The target is the response regulator PleD from Planctomycetia, or possibly a single domain of it. The site spans helices, strands and loops, mixing acidic side chains and exposed backbone with nonpolar patches of proline, alanine and phenylalanine.

Target sequence: MTKKVLDVGNCNPDHSSLTRLLKQNFEVDVLRAHGMRDTLDLLKSGDVDLVLVNRVMDRDGASGLEIIQKMKSNPELAAVPVMMITNYEDAQQSAIEAGAEPGFGKSALTLQSTLDKLEPFLEE

The binder is a nanobody that starts as: QLQLVESGGGLVQAGGSMRLSCAASRNIDKVLMGWHRQAPGKQRELVAKITPLFIFYADSVKGRFTISRDNTKNTVYLQMNSLKVEDTAVYYCAAYELRTRQLYWGQGTQVTVSS

Structure prediction before any mutation:
């Protein structure tokens, strides 16, 4: 079954790199959002298996952590797996403390450790 | 269909301990298991969850609560130590099935912590 990944707040080049990583390693469709409202709208459809949220939204600079917090404060969305995309360790820790899964940064896209984090959510 | 049955709640004095159990009606190997709670007049909040990658605890319970699972018994536990009056709530087991994206809730078990 094809998994669906929602990529939130990444610019065009980063979205392309993430999409390439995901499609090369998993059977997935990649959906795209740019902020709080379109993320929540897509999640209400109920067809998203994993959310990847950039630390800072590409269009308006809004906080990705706020999106994670909003997801986790809603009992219907709190179970949906989410990872923050950032190289900053403090930002990753803040996301984890808000209930996200351990994420990864763009510098780690070629690492096996990144695939190991994705596999439980994207493998059949 | 996945059914969840919580047990182990009741009345306990502050500083005491209590263990909640959540028995699932079938295999939970690819199911994200967690506990939520809802105090009177408040929204339901995530307390703890087990994922394939880590175990999450809300700040208010860190160091006092421990979540664990026994996949051979299809059961998840919440060990609650050093209980405080503010831990009083209905505790709900939650199961999120990764394959189907289905979220299941138990009916809840009351935990009441008296001073």

Each variant is built on the best design so far and compared with it. All structures, and all verdicts on whether binding improves, weakens or holds, are computed rather than measured.

What does p.Pro52Leu do in the binder's CDR2 loop? By the model, it makes binding far less likely. The proline rests against target Pro120 and Phe121, whereas the leucine variant has no reliable placement. Proline's compact ring may suit this patch or hold the loop in shape.

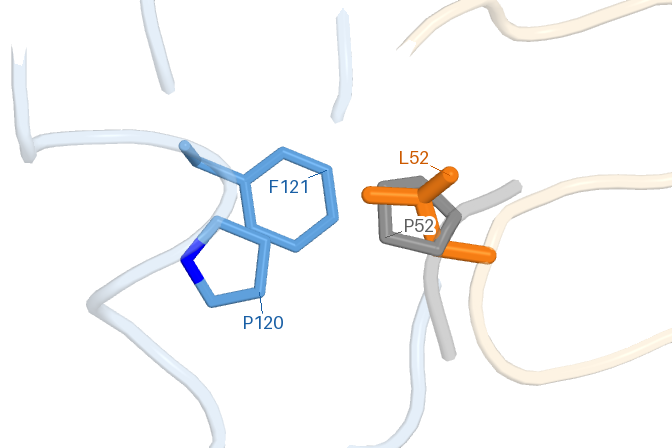
The mutation p.Pro52Leu beside target Pro120 and Phe121, with the old side chain gray, the new one orange and target residues blue. Each close-up shows one of several predicted models, with close polar atoms joined by dashes; only those that persist from model to model count as bonds in the text.

How about p.Pro52Tyr/p.Arg101Lys, which also reaches into CDR3? Predicted binding is again much less likely. Binder Arg101 lies along target Asp47, Val48 and Asp49, forming salt bridges with the aspartates. Lysine keeps the charge, but with the proline also gone and no trustworthy complex, the blame cannot be divided.

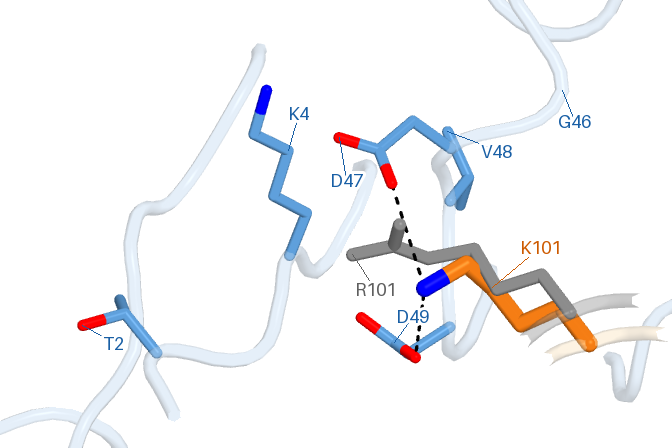
The p.Arg101Lys mutation near target Asp47, Val48 and Asp49.

What happens with p.Leu32Lys/p.Lys49Gln? The model finds this variant far less likely to bind and cannot position it with confidence. Leu32 in CDR1 only grazes target Ala79 and Pro81, while Lys49 in CDR2 pairs with target Glu101 and hydrogen-bonds to the Gly99 backbone. Either adding a charge or removing one could be responsible.

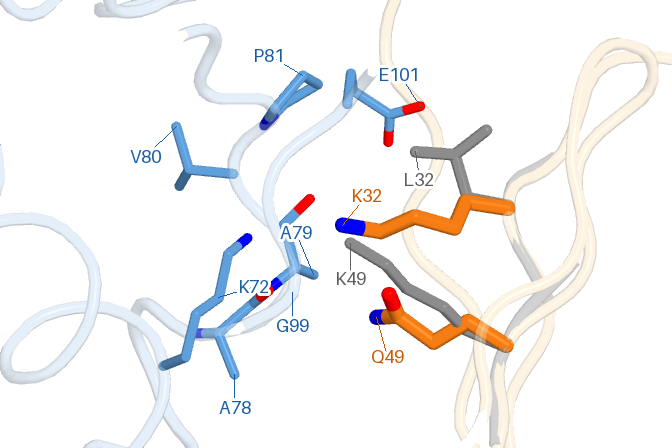
The p.Leu32Lys/p.Lys49Gln variant laid onto the earlier pose, with target Ala79, Pro81, Gly99 and Glu101.

How does p.Phe56Arg/p.Tyr96Trp fare? Its computed chance of binding falls sharply. Originally, Phe56 in CDR2 covers target Glu97 and Gly99, and Tyr96 in CDR3 meets target Ala79. New charge or extra bulk might disturb that fit, but the variant's structure is too uncertain to tell.

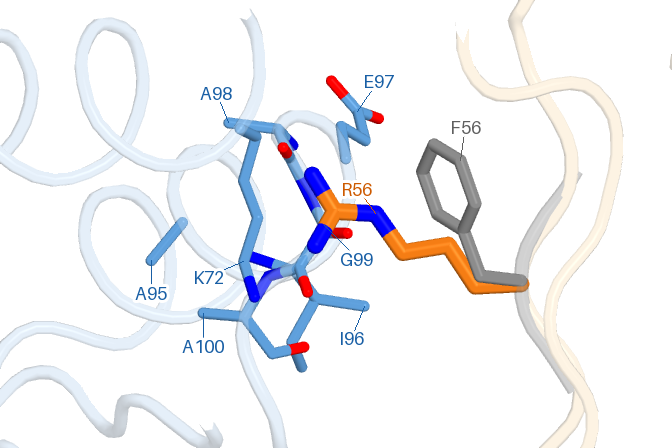
The p.Phe56Arg mutation overlaid on the earlier pose, near target Glu97 and Gly99.

What if p.Thr51Arg puts a positive charge in CDR2? Binding becomes far less likely in the prediction. Binder Thr51 sits against target Glu101 and hydrogen-bonds to it. Arginine could in principle pair with that acid, yet no convincing arrangement emerges, suggesting it is too long for the space.

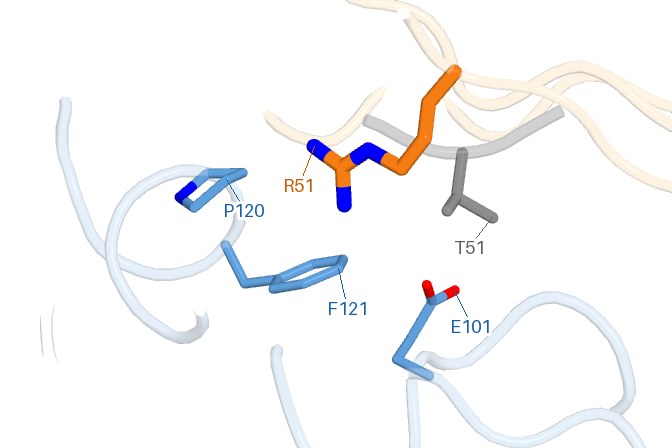
The p.Thr51Arg mutation with target Glu101, Pro120 and Phe121.

What comes of shortening side chains with p.Leu53Val/p.Arg101Thr? The variant is much less likely to bind, by the model, and has no settled orientation. Leu53 in CDR2 nestles against target Pro102, Lys117 and Phe121. Valine has less reach, and threonine cannot reproduce binder Arg101's salt bridges, so both may contribute.

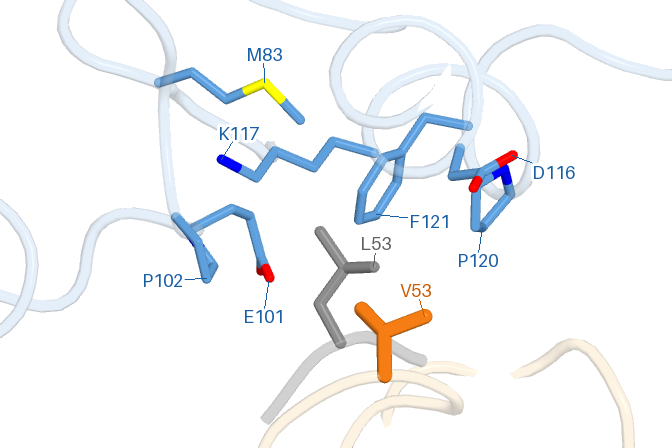
The p.Leu53Val mutation overlaid on the earlier pose, with target Pro102, Lys117 and Phe121.

How does CDR3 take p.Leu103Tyr? The modelled likelihood of binding drops steeply. The leucine leans on target Glu76, and with tyrosine no dependable complex appears. A rigid aromatic ring may be hard to accommodate beside this target loop.

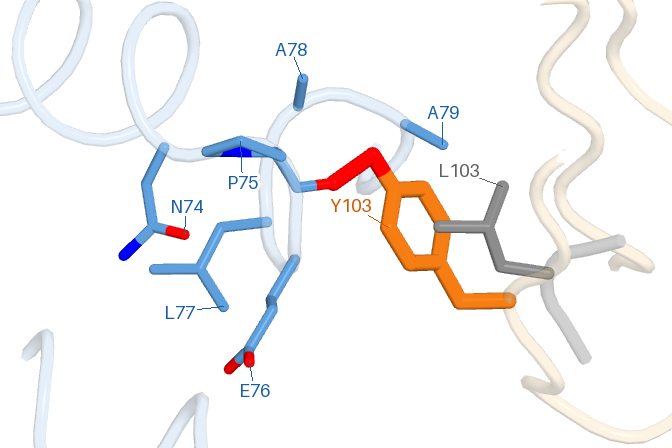
The p.Leu103Tyr mutation beside target Pro75, Glu76 and Ala79.

Back in CDR2, what about p.Leu53Lys? It is predicted to be far less likely to bind, with its placement unresolved. Lysine would bring a charge to leucine's spot between nonpolar target Pro102 and Phe121, close to the positive Lys117, which is plausibly a poor match.

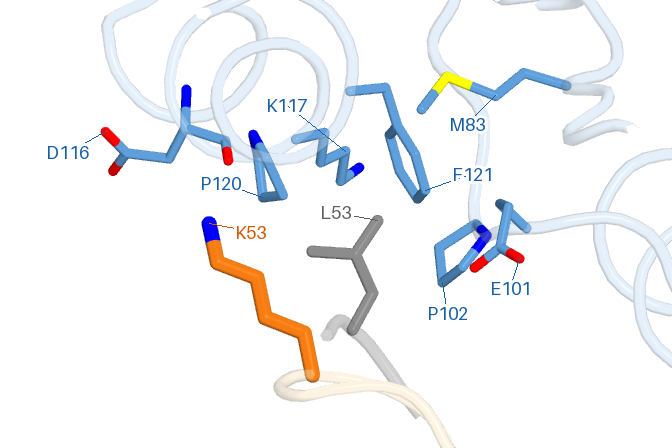
The p.Leu53Lys variant laid onto the earlier pose, near target Pro102, Lys117 and Phe121.

And a small, neutral residue there, p.Leu53Ala? This too makes binding much less likely in the model, leaving no clear docking position. Alanine probably cannot reach the target surface that leucine covers, so size seems to matter alongside nonpolar character.

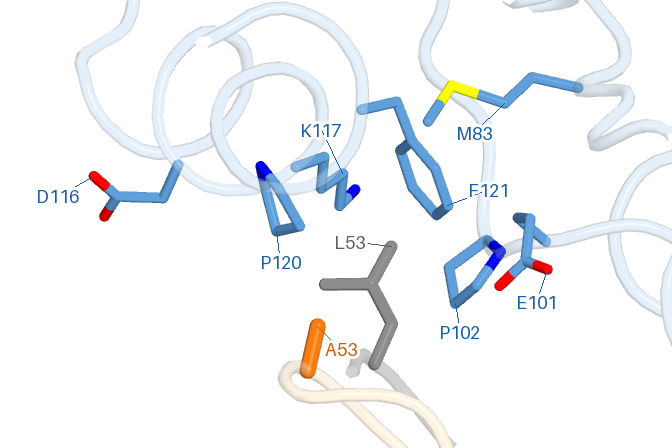
The p.Leu53Ala mutation facing target Pro102, Lys117 and Phe121.

What does p.Arg101Leu do? Predicted binding becomes far less likely, and no credible complex forms. Leucine cannot replace arginine's salt bridges to target Asp47 and Asp49. With nothing else mutated, this points to a real role for binder Arg101 at the acidic patch.

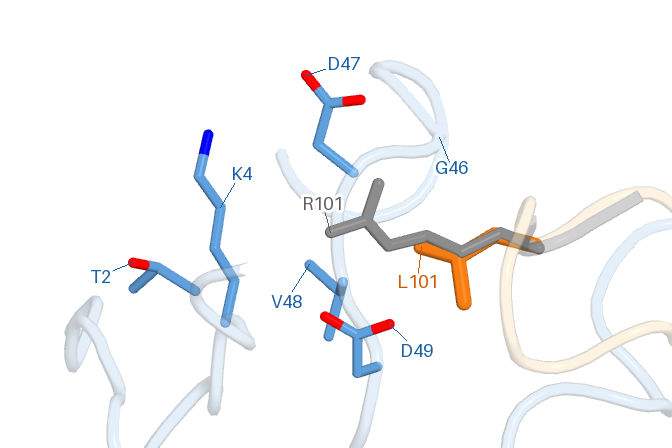
The p.Arg101Leu variant laid onto the earlier pose, with target Asp47, Val48 and Asp49.

How does p.Leu98Tyr in CDR3 compare? The model rates it much less likely to bind, so the starting design remains the best so far. The leucine contacts target Phe121. Aromatic rings can stack, but this variant finds no firm position, perhaps because tyrosine is too bulky.

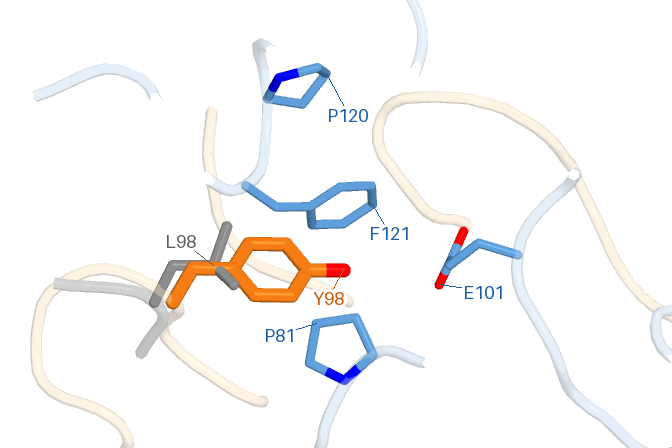
The p.Leu98Tyr mutation near target Pro81, Pro120 and Phe121.

What about moving a charge within CDR3, through p.Tyr96Arg/p.Arg99Ser? This variant is more likely to bind, by the model, and becomes the best design so far. Where tyrosine met target Ala79, binder Arg96 lies against Ala79 and Val80 and hydrogen-bonds to the Val48 backbone. Binder position 99 only brushes target Met1 and Lys3, before and after.

Elsewhere, binder Leu32 settles onto target Pro81 and Phe121, and the backbone of binder Leu98 gains a hydrogen bond to target Lys3. Arginine is well suited to reaching backbone carbonyls, but the gain belongs to the pair, and both mutations carry forward.

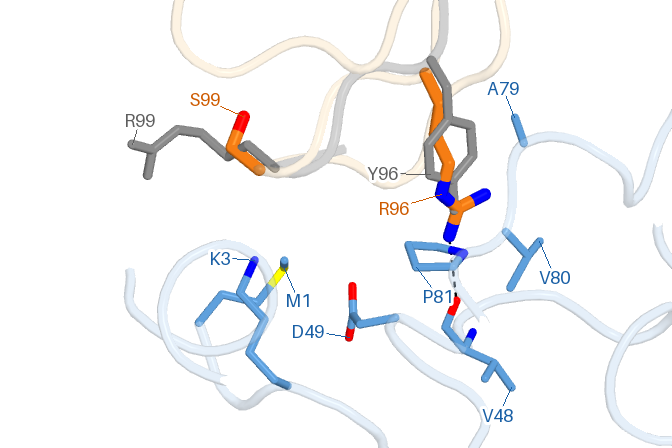
The p.Tyr96Arg/p.Arg99Ser mutations with target Met1, Lys3, Val48, Ala79 and Val80.

What happens when p.Phe54Ser removes a ring from CDR2? Predicted binding becomes far more likely, and the mutation joins the best design so far. Phenylalanine lay across target Ile96, Ala100, Glu101 and Pro102, whereas serine hydrogen-bonds to Glu101. Binder His36, Lys49 and Leu53 gain packing against target Pro75, Gly99 and Pro120, respectively, suggesting that the smaller residue lets the surfaces seat more closely.

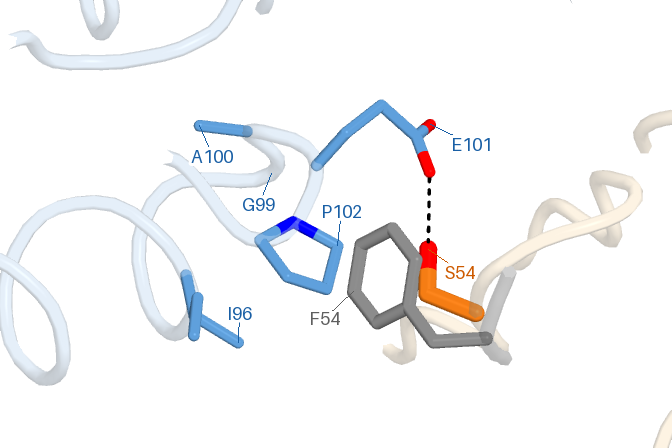
The p.Phe54Ser mutation beside target Ile96, Ala100, Glu101 and Pro102.

On this new background, what does p.Arg96Ala do? It leaves the binder far less likely to bind in the model, with no reliable orientation. Alanine's side chain cannot hydrogen-bond to the target Val48 backbone and offers little to Ala79 and Val80, which supports a role for arginine's reach.

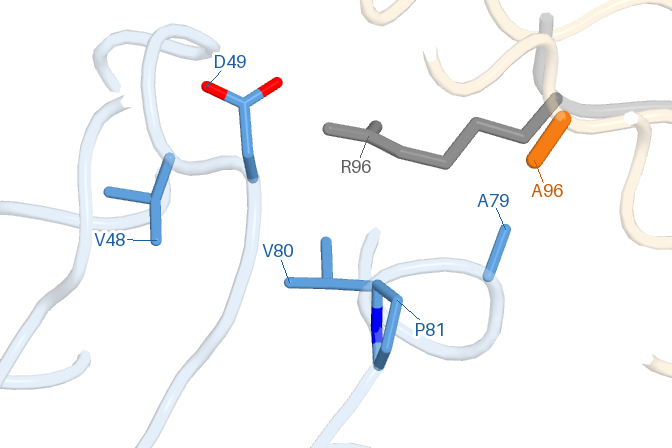
The p.Arg96Ala mutation near target Val48, Ala79 and Val80.

How do the nonpolar swaps p.Leu98Ile/p.Leu103Phe turn out? Binding is computed to be much less likely. Binder Ile98 keeps the backbone hydrogen bond to target Lys3 and touches Phe121, but binder Leu32 loses its own contact with that ring. Binder position 103 shifts from target Glu76 to Ala79. Either rearrangement could be costly.

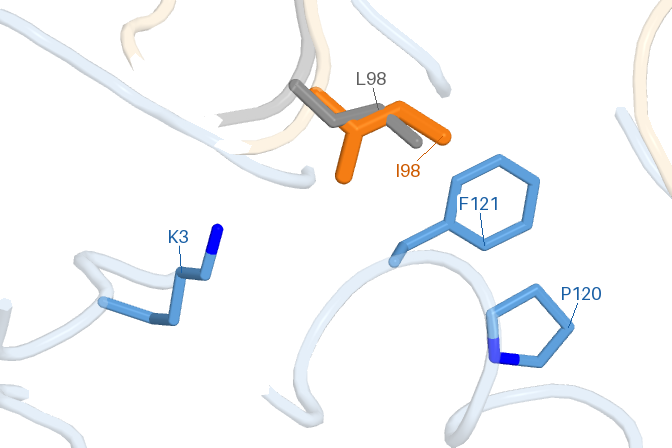
The p.Leu98Ile mutation with target Lys3, Pro120 and Phe121.

What if p.Ser54Tyr supplies both a ring and a hydroxyl? The variant is less likely to bind, by the model. Tyrosine recovers phenylalanine's old contacts and hydrogen-bonds to the backbone of target Gly99 and Ala100. However, serine's bond to target Glu101 disappears, along with the packing that binder His36, Lys49 and Leu53 had gained. Richer local contact seems to cost the wider fit.

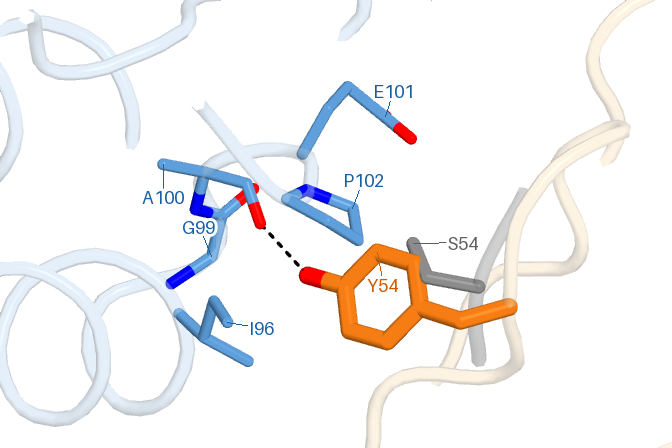
The p.Ser54Tyr mutation beside target Ile96, Gly99, Ala100 and Glu101.

What does p.Leu103Arg do next to a target glutamate? It lowers the predicted likelihood of binding. Leucine presses against target Glu76, while arginine merely skims Pro75 and Glu76 without forming a salt bridge. Binder Lys49 also loses its packing against target Gly99. Shape appears to count for more than opposite charge here.

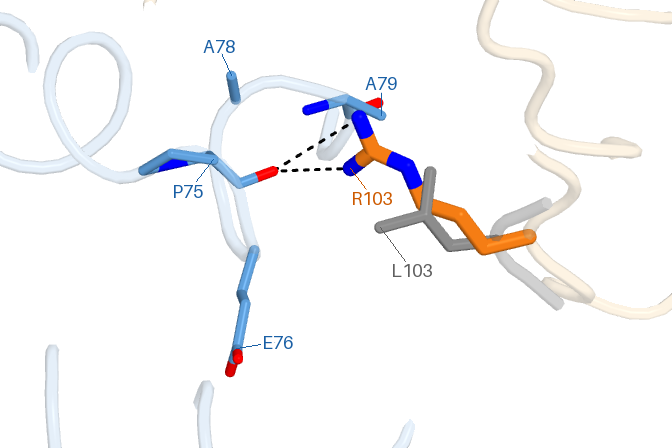
The p.Leu103Arg mutation near target Pro75 and Glu76.

Where does p.Phe56Asn/p.Leu103Ile lead? The model considers binding far less likely. Binder Phe56 by now rests on target Ala98 and Gly99; asparagine keeps the Gly99 contact and hydrogen-bonds to the Ile96 backbone. Isoleucine scarcely reaches target Glu76 and Ala79, and binder His36 comes off target Pro75. Lost packing may outweigh the new bond, though neither mutation is tested alone.

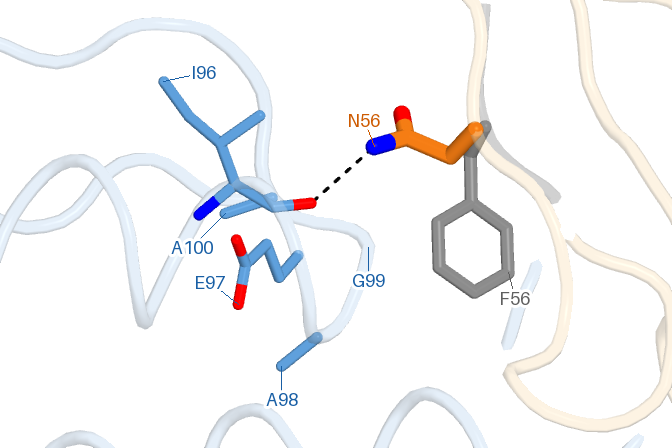
The p.Phe56Asn mutation with target Ile96, Ala98 and Gly99.

What is the effect of p.Lys49His? The variant is about as likely to bind, by the model, so lysine stays. Histidine still touches target Gly99 but gives up the hydrogen bond to its backbone and the salt bridge to Glu101. It also removes a positive charge near target Lys72, which may offset those losses.

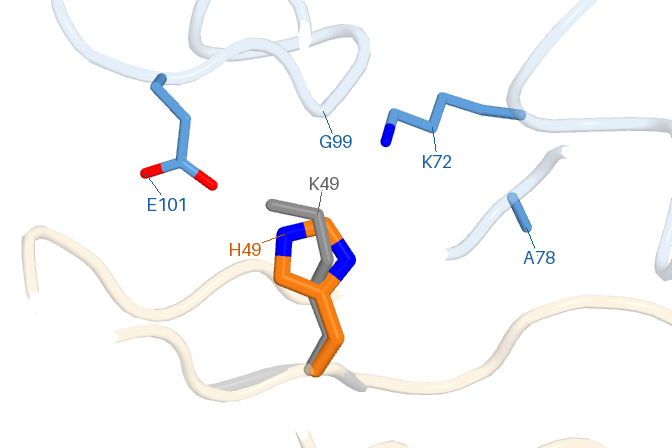
The p.Lys49His mutation among target Lys72, Gly99 and Glu101.

The best design overall carries p.Phe54Ser/p.Tyr96Arg/p.Arg99Ser. It is predicted to be far more likely to bind than the start, with a confidently modelled interface.

Its sequence is: QLQLVESGGGLVQAGGSMRLSCAASRNIDKVLMGWHRQAPGKQRELVAKITPLSIFYADSVKGRFTISRDNTKNTVYLQMNSLKVEDTAVYYCAARELSTRQLYWGQGTQVTVSS

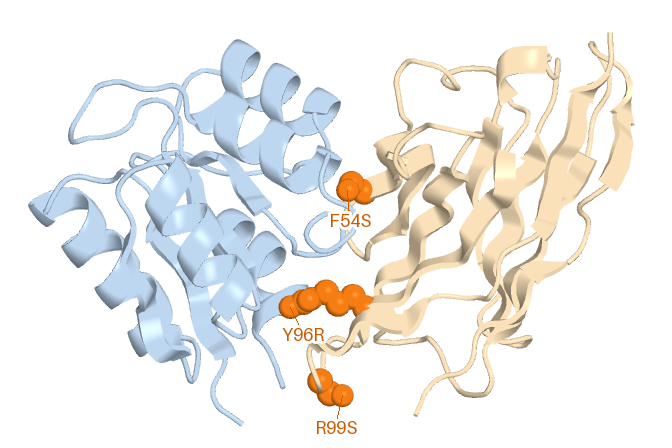
The whole final complex, with the target pale blue, the binder pale orange and the side chains of p.Phe54Ser/p.Tyr96Arg/p.Arg99Ser as orange spheres.

For this target, the predictions favor small polar residues in CDR2, Thr51 and Ser54, that hydrogen-bond to target Glu101. Beside them, binder Pro52 and Leu53 supply a closely fitted nonpolar surface for target Pro120 and Phe121. In CDR3, they favor long, positive side chains: Arg96 reaching the target Val48 backbone and Arg101 pairing with target Asp49. Binder Leu32, Phe56, Leu98 and Leu103 fill out the interface, with framework His36, Arg44 and Trp105 around target Pro75, while binder position 49 accepts lysine or histidine.

On the binder, the predictions argue against aromatic rings at 54, 98 and 103, larger residues at 51 and 52, shrinking or charging Leu53, and trading Arg96 or Arg101 for a shorter aliphatic residue. A nearby target acid is not reason enough to add arginine, as binder positions 51 and 103 show.